Side-chain swaps in a minibinder against an ImmA/IrrE family metallo-endopeptidase

The target was an ImmA/IrrE family metallo-endopeptidase from a Clostridiales bacterium.

Target sequence: MDKFVITKANQLKKKYATNDPFKILKELGVHVKYNYDFKHLKAFYYIMLGIPYVVINGALEEAERRTVAAHELGHHIFHRQLAKTSPFREIGFYDMKSTPEYEANLFASELLIDEEDLIMLLKEESDYFKICSVLEVCPELMAFKINNMNKKGCQYKIPITYKSDFLAK

Starting binder sequence: MKKYTKKEVKELLKELKEDGLIDDDEFLERLFNYFDLDGDGDGDLTDEEQKYFNDFVQIFGDDVRDRLRRR

Co-folded model of the target and the binder:
């Protein structure tokens, strides 16, 4: 399953010549909306009457907007049947209840974070948060990416405390 | 949960169409059918319809909330 998600993320990057989730969502006909009234909700994905929507909390910082957009794109790619009956709502980074949330996070990490670019930055730059800024991703998704690299045999340090269920472990 | 009437929903959808915020006539027709807005009904939405309408309001955000407050 992980290999399928990773392969699909790479196929989309090649097909559209970008890793920008907003451009890919547009190319796939997904409507992106912003809502400034959300208090705790970060984003949701829902197919309403046959039309797919990604709704993003308008108050989020740019890196977090990119991160949740990539996550919701993952739901559009893999979880459309589930989204027809109930929205995917992203309230917090700690609320991983299901395999679909893990898959959406894996998809987002592979879409947004080029492993060779990350390895080069880890060799050259010691400031974790500057690396996150350069790659334009939130620190929690970066930690998810590095944790998965470490599961494959890498031994990079993650200088933030996070739970393994961040976004969708 | 804020409750809305069929009249309020019908007026809102007409405003959104007139202002170009929803320009997909098929989507509007599906919304009218879902909420049963073709008649002159003026009752409250059912609990299920209210939940679905709340999702609609969340999708269209600022376009919708200011208009509902004016009602």

All structures and effects on binding described here were computed, and none was measured in an experiment.

1. The swap D55I, in the binder's third helix, replaced an aspartate that lay against the target's Y46 and formed a salt bridge with its R89. It was predicted to improve binding, and the variant became the running best. Isoleucine gave up the bridge but kept Y46 and reached the target's M48 and P87. This largely nonpolar patch probably suited a hydrocarbon better than a carboxylate, which is costly to remove from water.

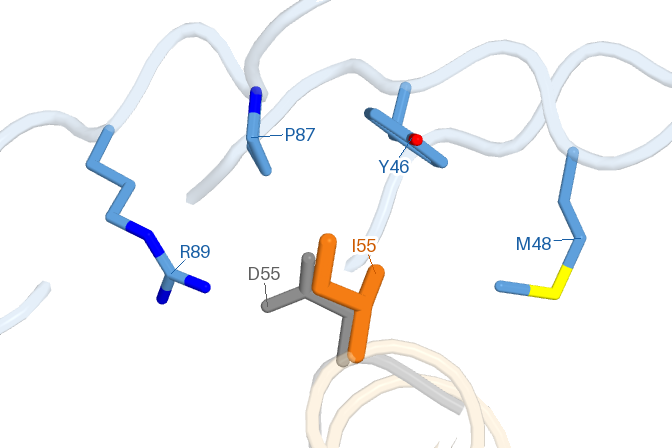
D55I, with the old side chain in gray, the new one in orange, and target residues Y46, M48, P87 and R89 in blue. Dashes in these pictures mark polar contacts in a single prediction; the text goes by what most predictions agree on, which may be fewer bonds.

2. F27W, I59V, F60L and R65L came together. The binder's F27, I59 and F60 had covered target strand residues including K33, F44, M48 and Y53, while its R65 paired with the target's D37. The variant was far less likely to bind, by the model. It could not be placed reliably on the target, so there were no new contacts to explain the loss.

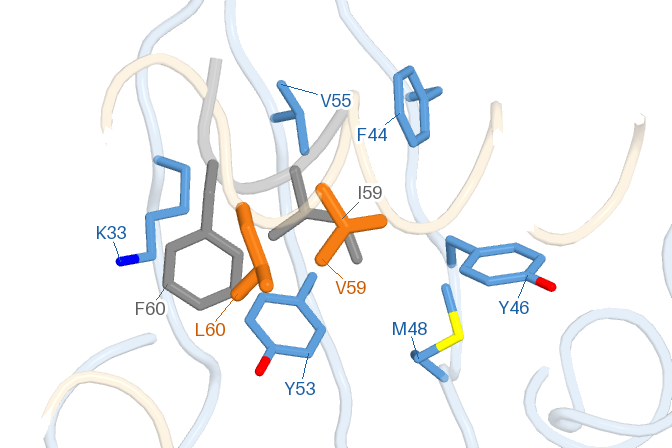
I59V and F60L, with target residues K33, F44, M48, Y53 and V55.

3. F27L alone changed a second-helix phenylalanine that touched the target's M48, L49, I51 and Y53. The result was a poorer predicted binder than the running best. Leucine retained only I51, suggesting that in this setting the smaller side chain left part of the hydrophobic surface uncovered.

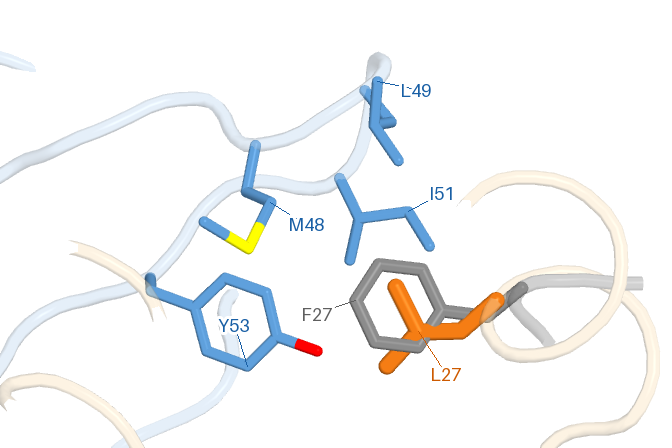
F27L, with target residues M48, L49, I51 and Y53.

4. I55W and R65N replaced the isoleucine on the target's Y46, M48 and P87 and the fourth-helix arginine bridging to its D37. The pair was predicted to impair binding severely. Tryptophan reached the target's F44 but lost M48, and asparagine made a hydrogen bond to D37 in place of the salt bridge. Either the ring's bulk or the missing charge could have been responsible.

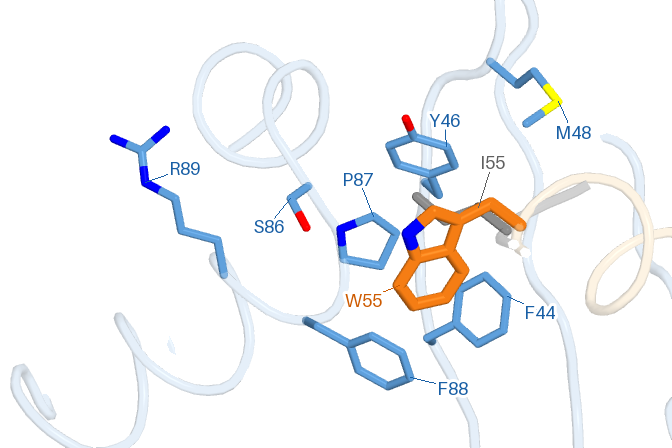
I55W among target residues F44, Y46, M48 and P87.

5. F27G, F56P, Q58M and R65M were combined. Both phenylalanines had touched the target's M48, the glutamine its N35, F44 and R89, and the arginine its D37. This variant was less likely to bind, by the model. The binder shifted: its G27 only grazed the target's L49, its M65 had no lasting partner, and its R30 let go of L49, although its L21 and I22 found new contacts. Glycine and proline both tend to destabilize helices, which may have contributed.

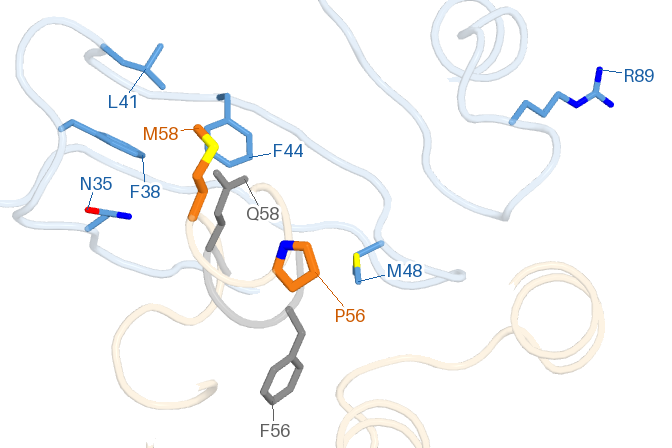
Q58M and F56P, with target residues N35, F38, F44, M48 and R89.

6. L31I and Y34W altered second-helix residues resting on the target's L49, while F56L and I59L altered third-helix residues around its M48. Together they gave a much poorer predicted binder, with no dependable bound arrangement. All the replacements were hydrophobic, so side-chain shape probably mattered at one or more of these positions.

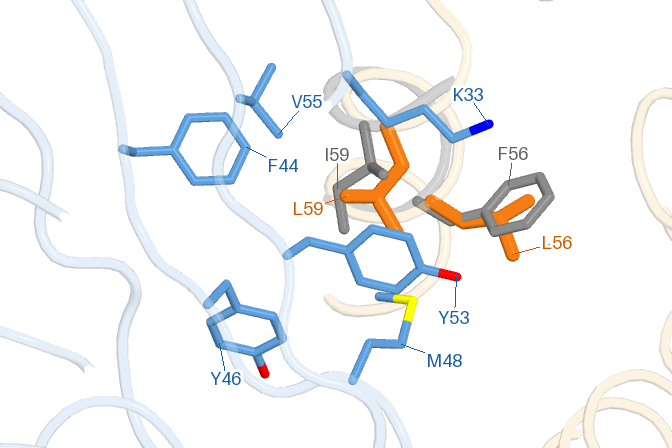
I59L and F56L laid onto the earlier design's pose, with target residues F44, M48, Y53 and V55.

7. I55V shortened the side chain on the target's Y46, M48 and P87, and D62K reversed a negative binder charge near its D37. The swaps were predicted to impair binding. Valine no longer reached P87, and lysine only brushed D37 without forming a salt bridge. Any relief of charge repulsion may have been too small to offset the lost packing.

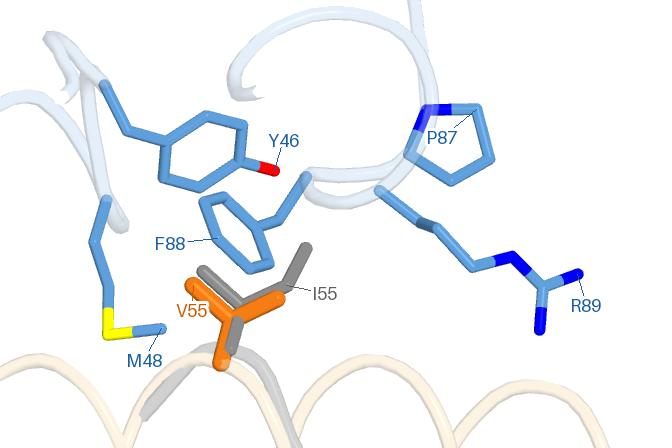
I55V beside target residues Y46, M48 and P87.

8. I55L, F56M, V57A and Q58M changed consecutive third-helix residues. The first two had touched the target's M48, the valine had grazed its N35, and the glutamine had met N35, F44 and R89. The variant was a poorer predicted binder. The binder's L55 added the target's F44, its M56 kept M48, its A57 had no stable partner, and its M58 gained the target's F38 while losing R89. These contacts did not clearly explain the decline.

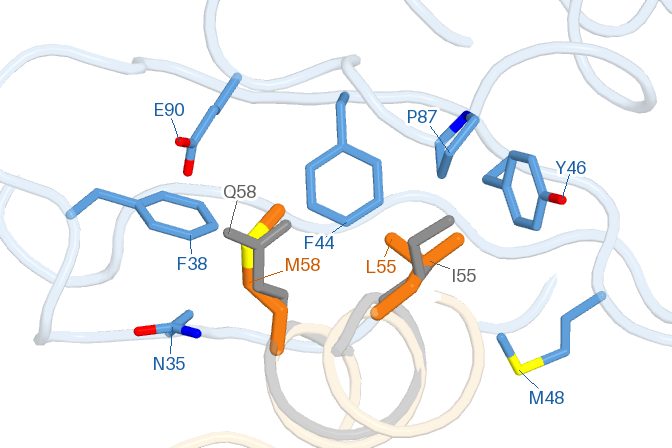
Q58M and I55L, with target residues N35, F38, F44, Y46, M48 and P87.

9. F60L alone replaced the third-helix ring lying against the target's K33 and Y53. By the model, the variant was far less likely to bind. Leucine held neither contact, probably because it lacked the reach and flat face that let phenylalanine meet both a lysine chain and a tyrosine ring.

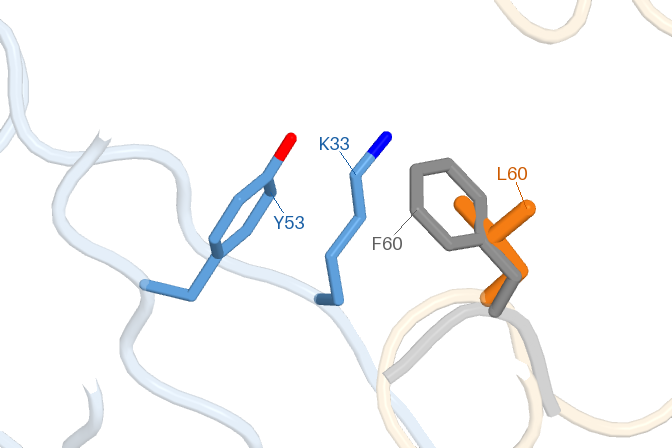
F60L, with target residues K33 and Y53.

10. V57Y enlarged a third-helix residue that just skimmed the target's N35. Predicted binding was about the same, and the swap was not kept. Tyrosine made only glancing contact with the target's N35 and D37, as might be expected at the rim. A new salt bridge from the binder's D63 to the target's K33 brought no evident gain.

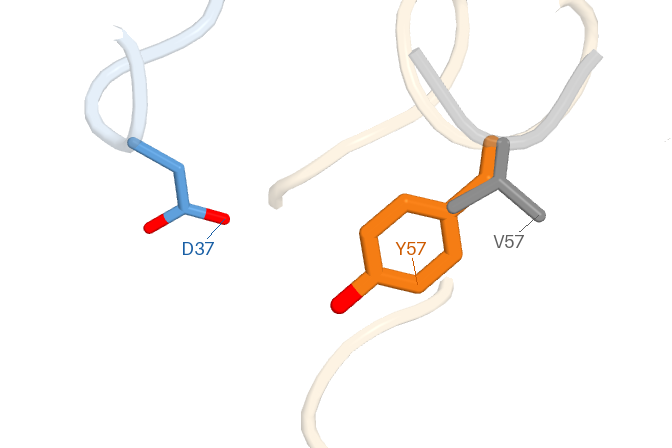
V57Y near target residue D37.

11. R30V and Q58K replaced two hydrogen-bonding side chains: the arginine had bonded to the backbone of the target's L49, and the glutamine to its R89. The pair was predicted to impair binding greatly, and no reliable placement emerged. A valine side chain cannot make that backbone bond, and lysine might have repelled R89, but neither effect was tested separately.

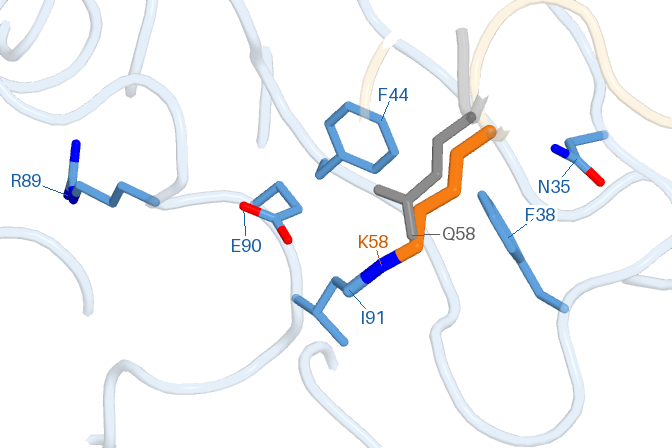
Q58K, with target residues N35, F38, F44 and R89.

12. N54E and Q58M were paired in the third helix. The asparagine had no persistent partner, whereas the glutamine touched the target's F44 and bonded to its N35 and R89. The variant was a better predicted binder and became the running best. Methionine lost R89, kept the backbone hydrogen bond to N35, and lay against the target's F38 as well as F44. A flexible nonpolar chain plausibly suited these rings, although the glutamate, still without a partner, may also have helped. Q58M had appeared with different companions in the poorer variants 5 and 8.

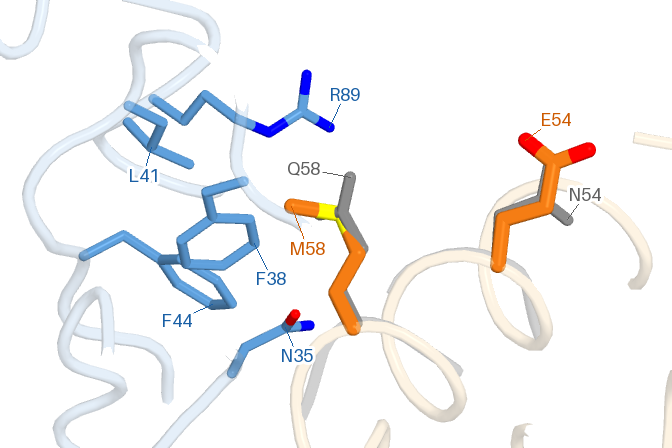
Q58M and N54E, with target residues N35, F38, L41, F44 and R89.

13. D24N, F27L, Y52L and D62S were made together. The binder's loop residue D24 had grazed the target's I51, and its D62 now touched the target's Y36. The phenylalanine had covered the target's M48, L49, I51 and Y53, and the tyrosine its Y46, M48 and L49. The combination was predicted to improve binding and became the running best. The new asparagine hydrogen-bonded to the target's H31. The binder's L27 held M48, I51 and Y53, more than in variant 3, while its E26 and R30 closed onto I51. Its L52 kept M48 and L49 but lost Y46 and a bond to the L49 backbone, and its S62 just brushed the target's D37. The smaller side chains may jointly have allowed a closer fit.

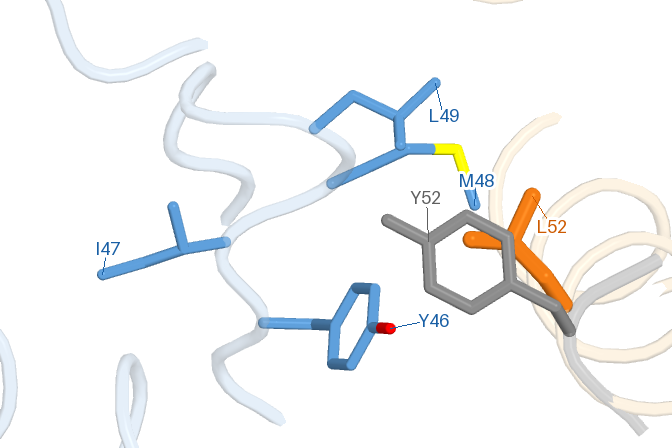
Y52L, with target residues Y46, I47, M48 and L49.

14. E18A, in the first helix, and G41D, in a loop, changed binder residues with no lasting hold on the target. Predicted binding was essentially unchanged, and neither swap was kept. The replacements also made no stable contact, which probably explained the indifference.

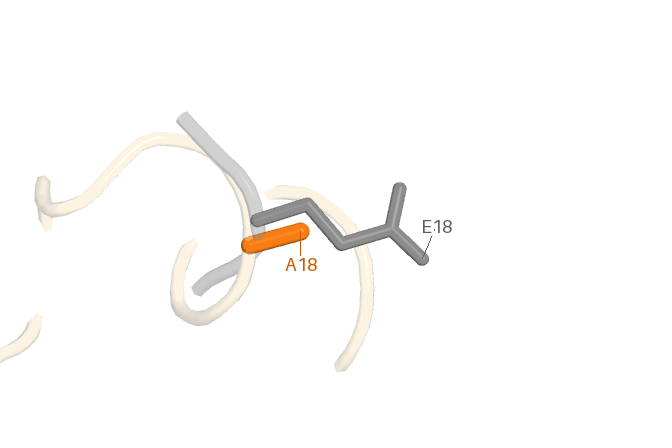
E18A, with no target residue close enough to be drawn.

15. F60D put a carboxylate where the ring had rested on the target's K33 and Y53. The variant was less likely to bind, by the model. The new aspartate and the binder's D23 both formed salt bridges with K33, but the ring's packing disappeared and the binder's I59 lost K33. Charge pairing apparently did not fully replace the nonpolar contact.

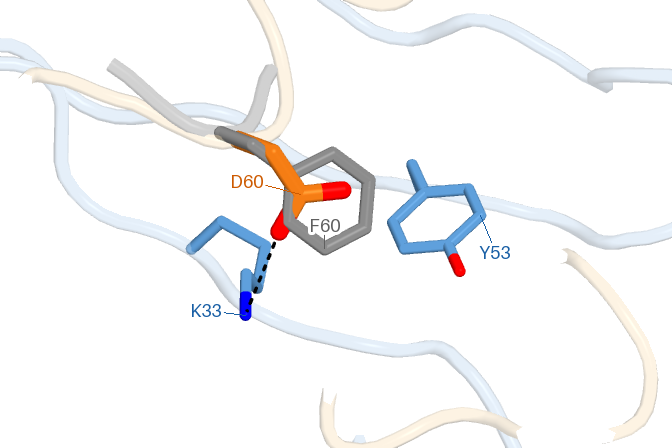
F60D, with target residues K33 and Y53.

16. V64A trimmed a fourth-helix residue that had no regular target partner. The variant was about as likely to bind, by the model, and was not carried forward. Alanine likewise had no partner. The binder's S62 gained a backbone hydrogen bond to the target's D37 while its F60 lost the target's Y53, changes that may have offset each other.

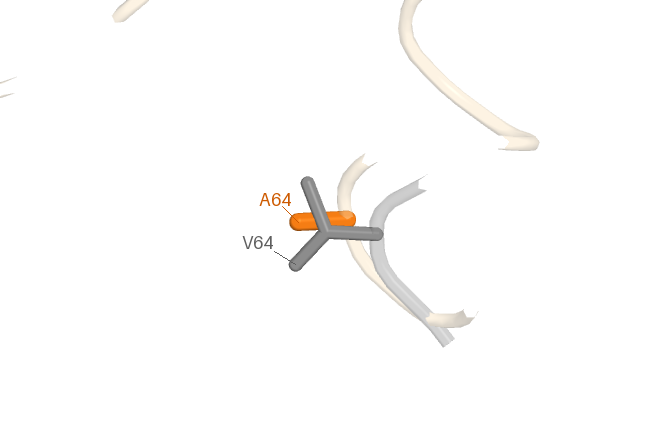
V64A, with no target residue near enough to appear.

17. E18A was tried alone, at a first-helix position outside the interface. It left predicted binding much the same, and the running best stood. As in variant 14, alanine did not engage the target, suggesting that this charge mattered little to recognition.

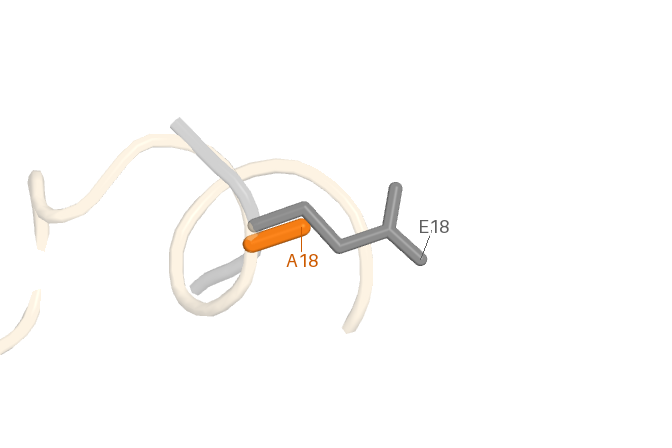
E18A, with no target residue within drawing range.

18. D38N and R69E altered charges in a binder loop and the fourth helix, neither in sustained contact with the target. The variant was a comparable predicted binder and was not kept. Both new side chains also lacked partners, and were probably too remote to matter.

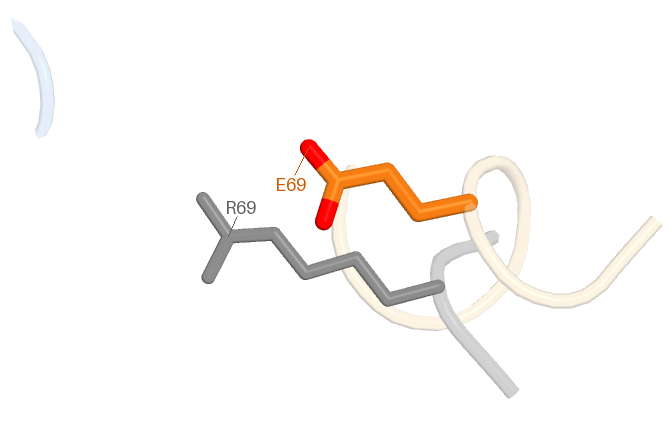
R69E, with no target residue close enough to show.

19. L27F and E54N restored two starting residues. The leucine had touched the target's M48, I51 and Y53, while the glutamate had no stable partner. The pair was predicted to impair binding. Phenylalanine met the same residues and the binder's L52 gained the target's Y46, but its N24 lost the bond to the target's H31, and its E26 and R30 left I51. The larger ring may have held this region away, though an indirect effect of E54N could not be excluded.

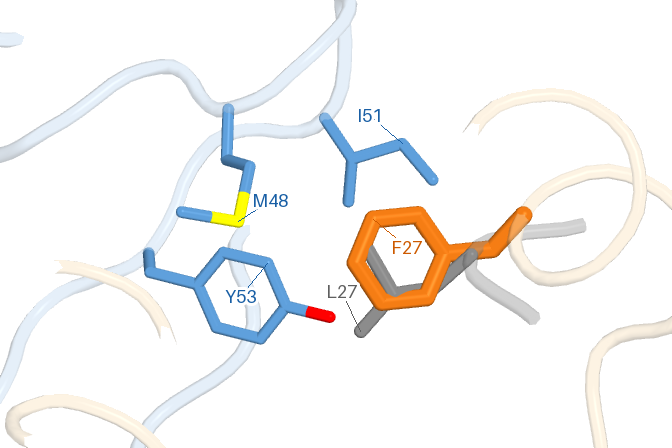
L27F, with target residues M48, I51 and Y53.

The best design overall was variant 13, a far better predicted binder than the start, with a confidently modelled interface. It carried D24N, F27L, Y52L, N54E, D55I, Q58M and D62S.

Final binder sequence: MKKYTKKEVKELLKELKEDGLIDNDELLERLFNYFDLDGDGDGDLTDEEQKLFEIFVMIFGSDVRDRLRRR

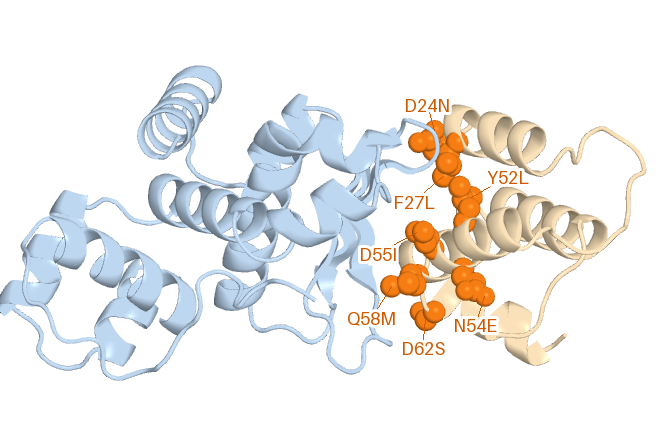
The final complex, with the target in pale blue, the binder in pale orange, and side chains that differ from the start as orange spheres.

The predictions favored a binder whose second and third helices laid fitted nonpolar side chains over the target's F44, Y46, M48, L49, I51 and Y53. On the binder, that meant isoleucine at 55, an aromatic ring at 60, methionine at 58 alongside E54, and retention of L31, Y34, F56 and I59. Leucines at 27 and 52 were favored in combination with N24 and S62, although leucine at 27 alone was not. Polar links bordered this core, from the binder's N24 to the target's H31, its R30 to the L49 backbone, its M58 backbone to N35, and its R65 to D37.

The predictions disfavored aspartate at binder positions 55 and 60, even with a salt bridge, and leucine at 60. They also went against combinations that removed the binder's R30 or R65, replaced its I55 or I59, or put glycine and proline into its contacting helices. Swaps confined to positions at or beyond the rim made little predicted difference.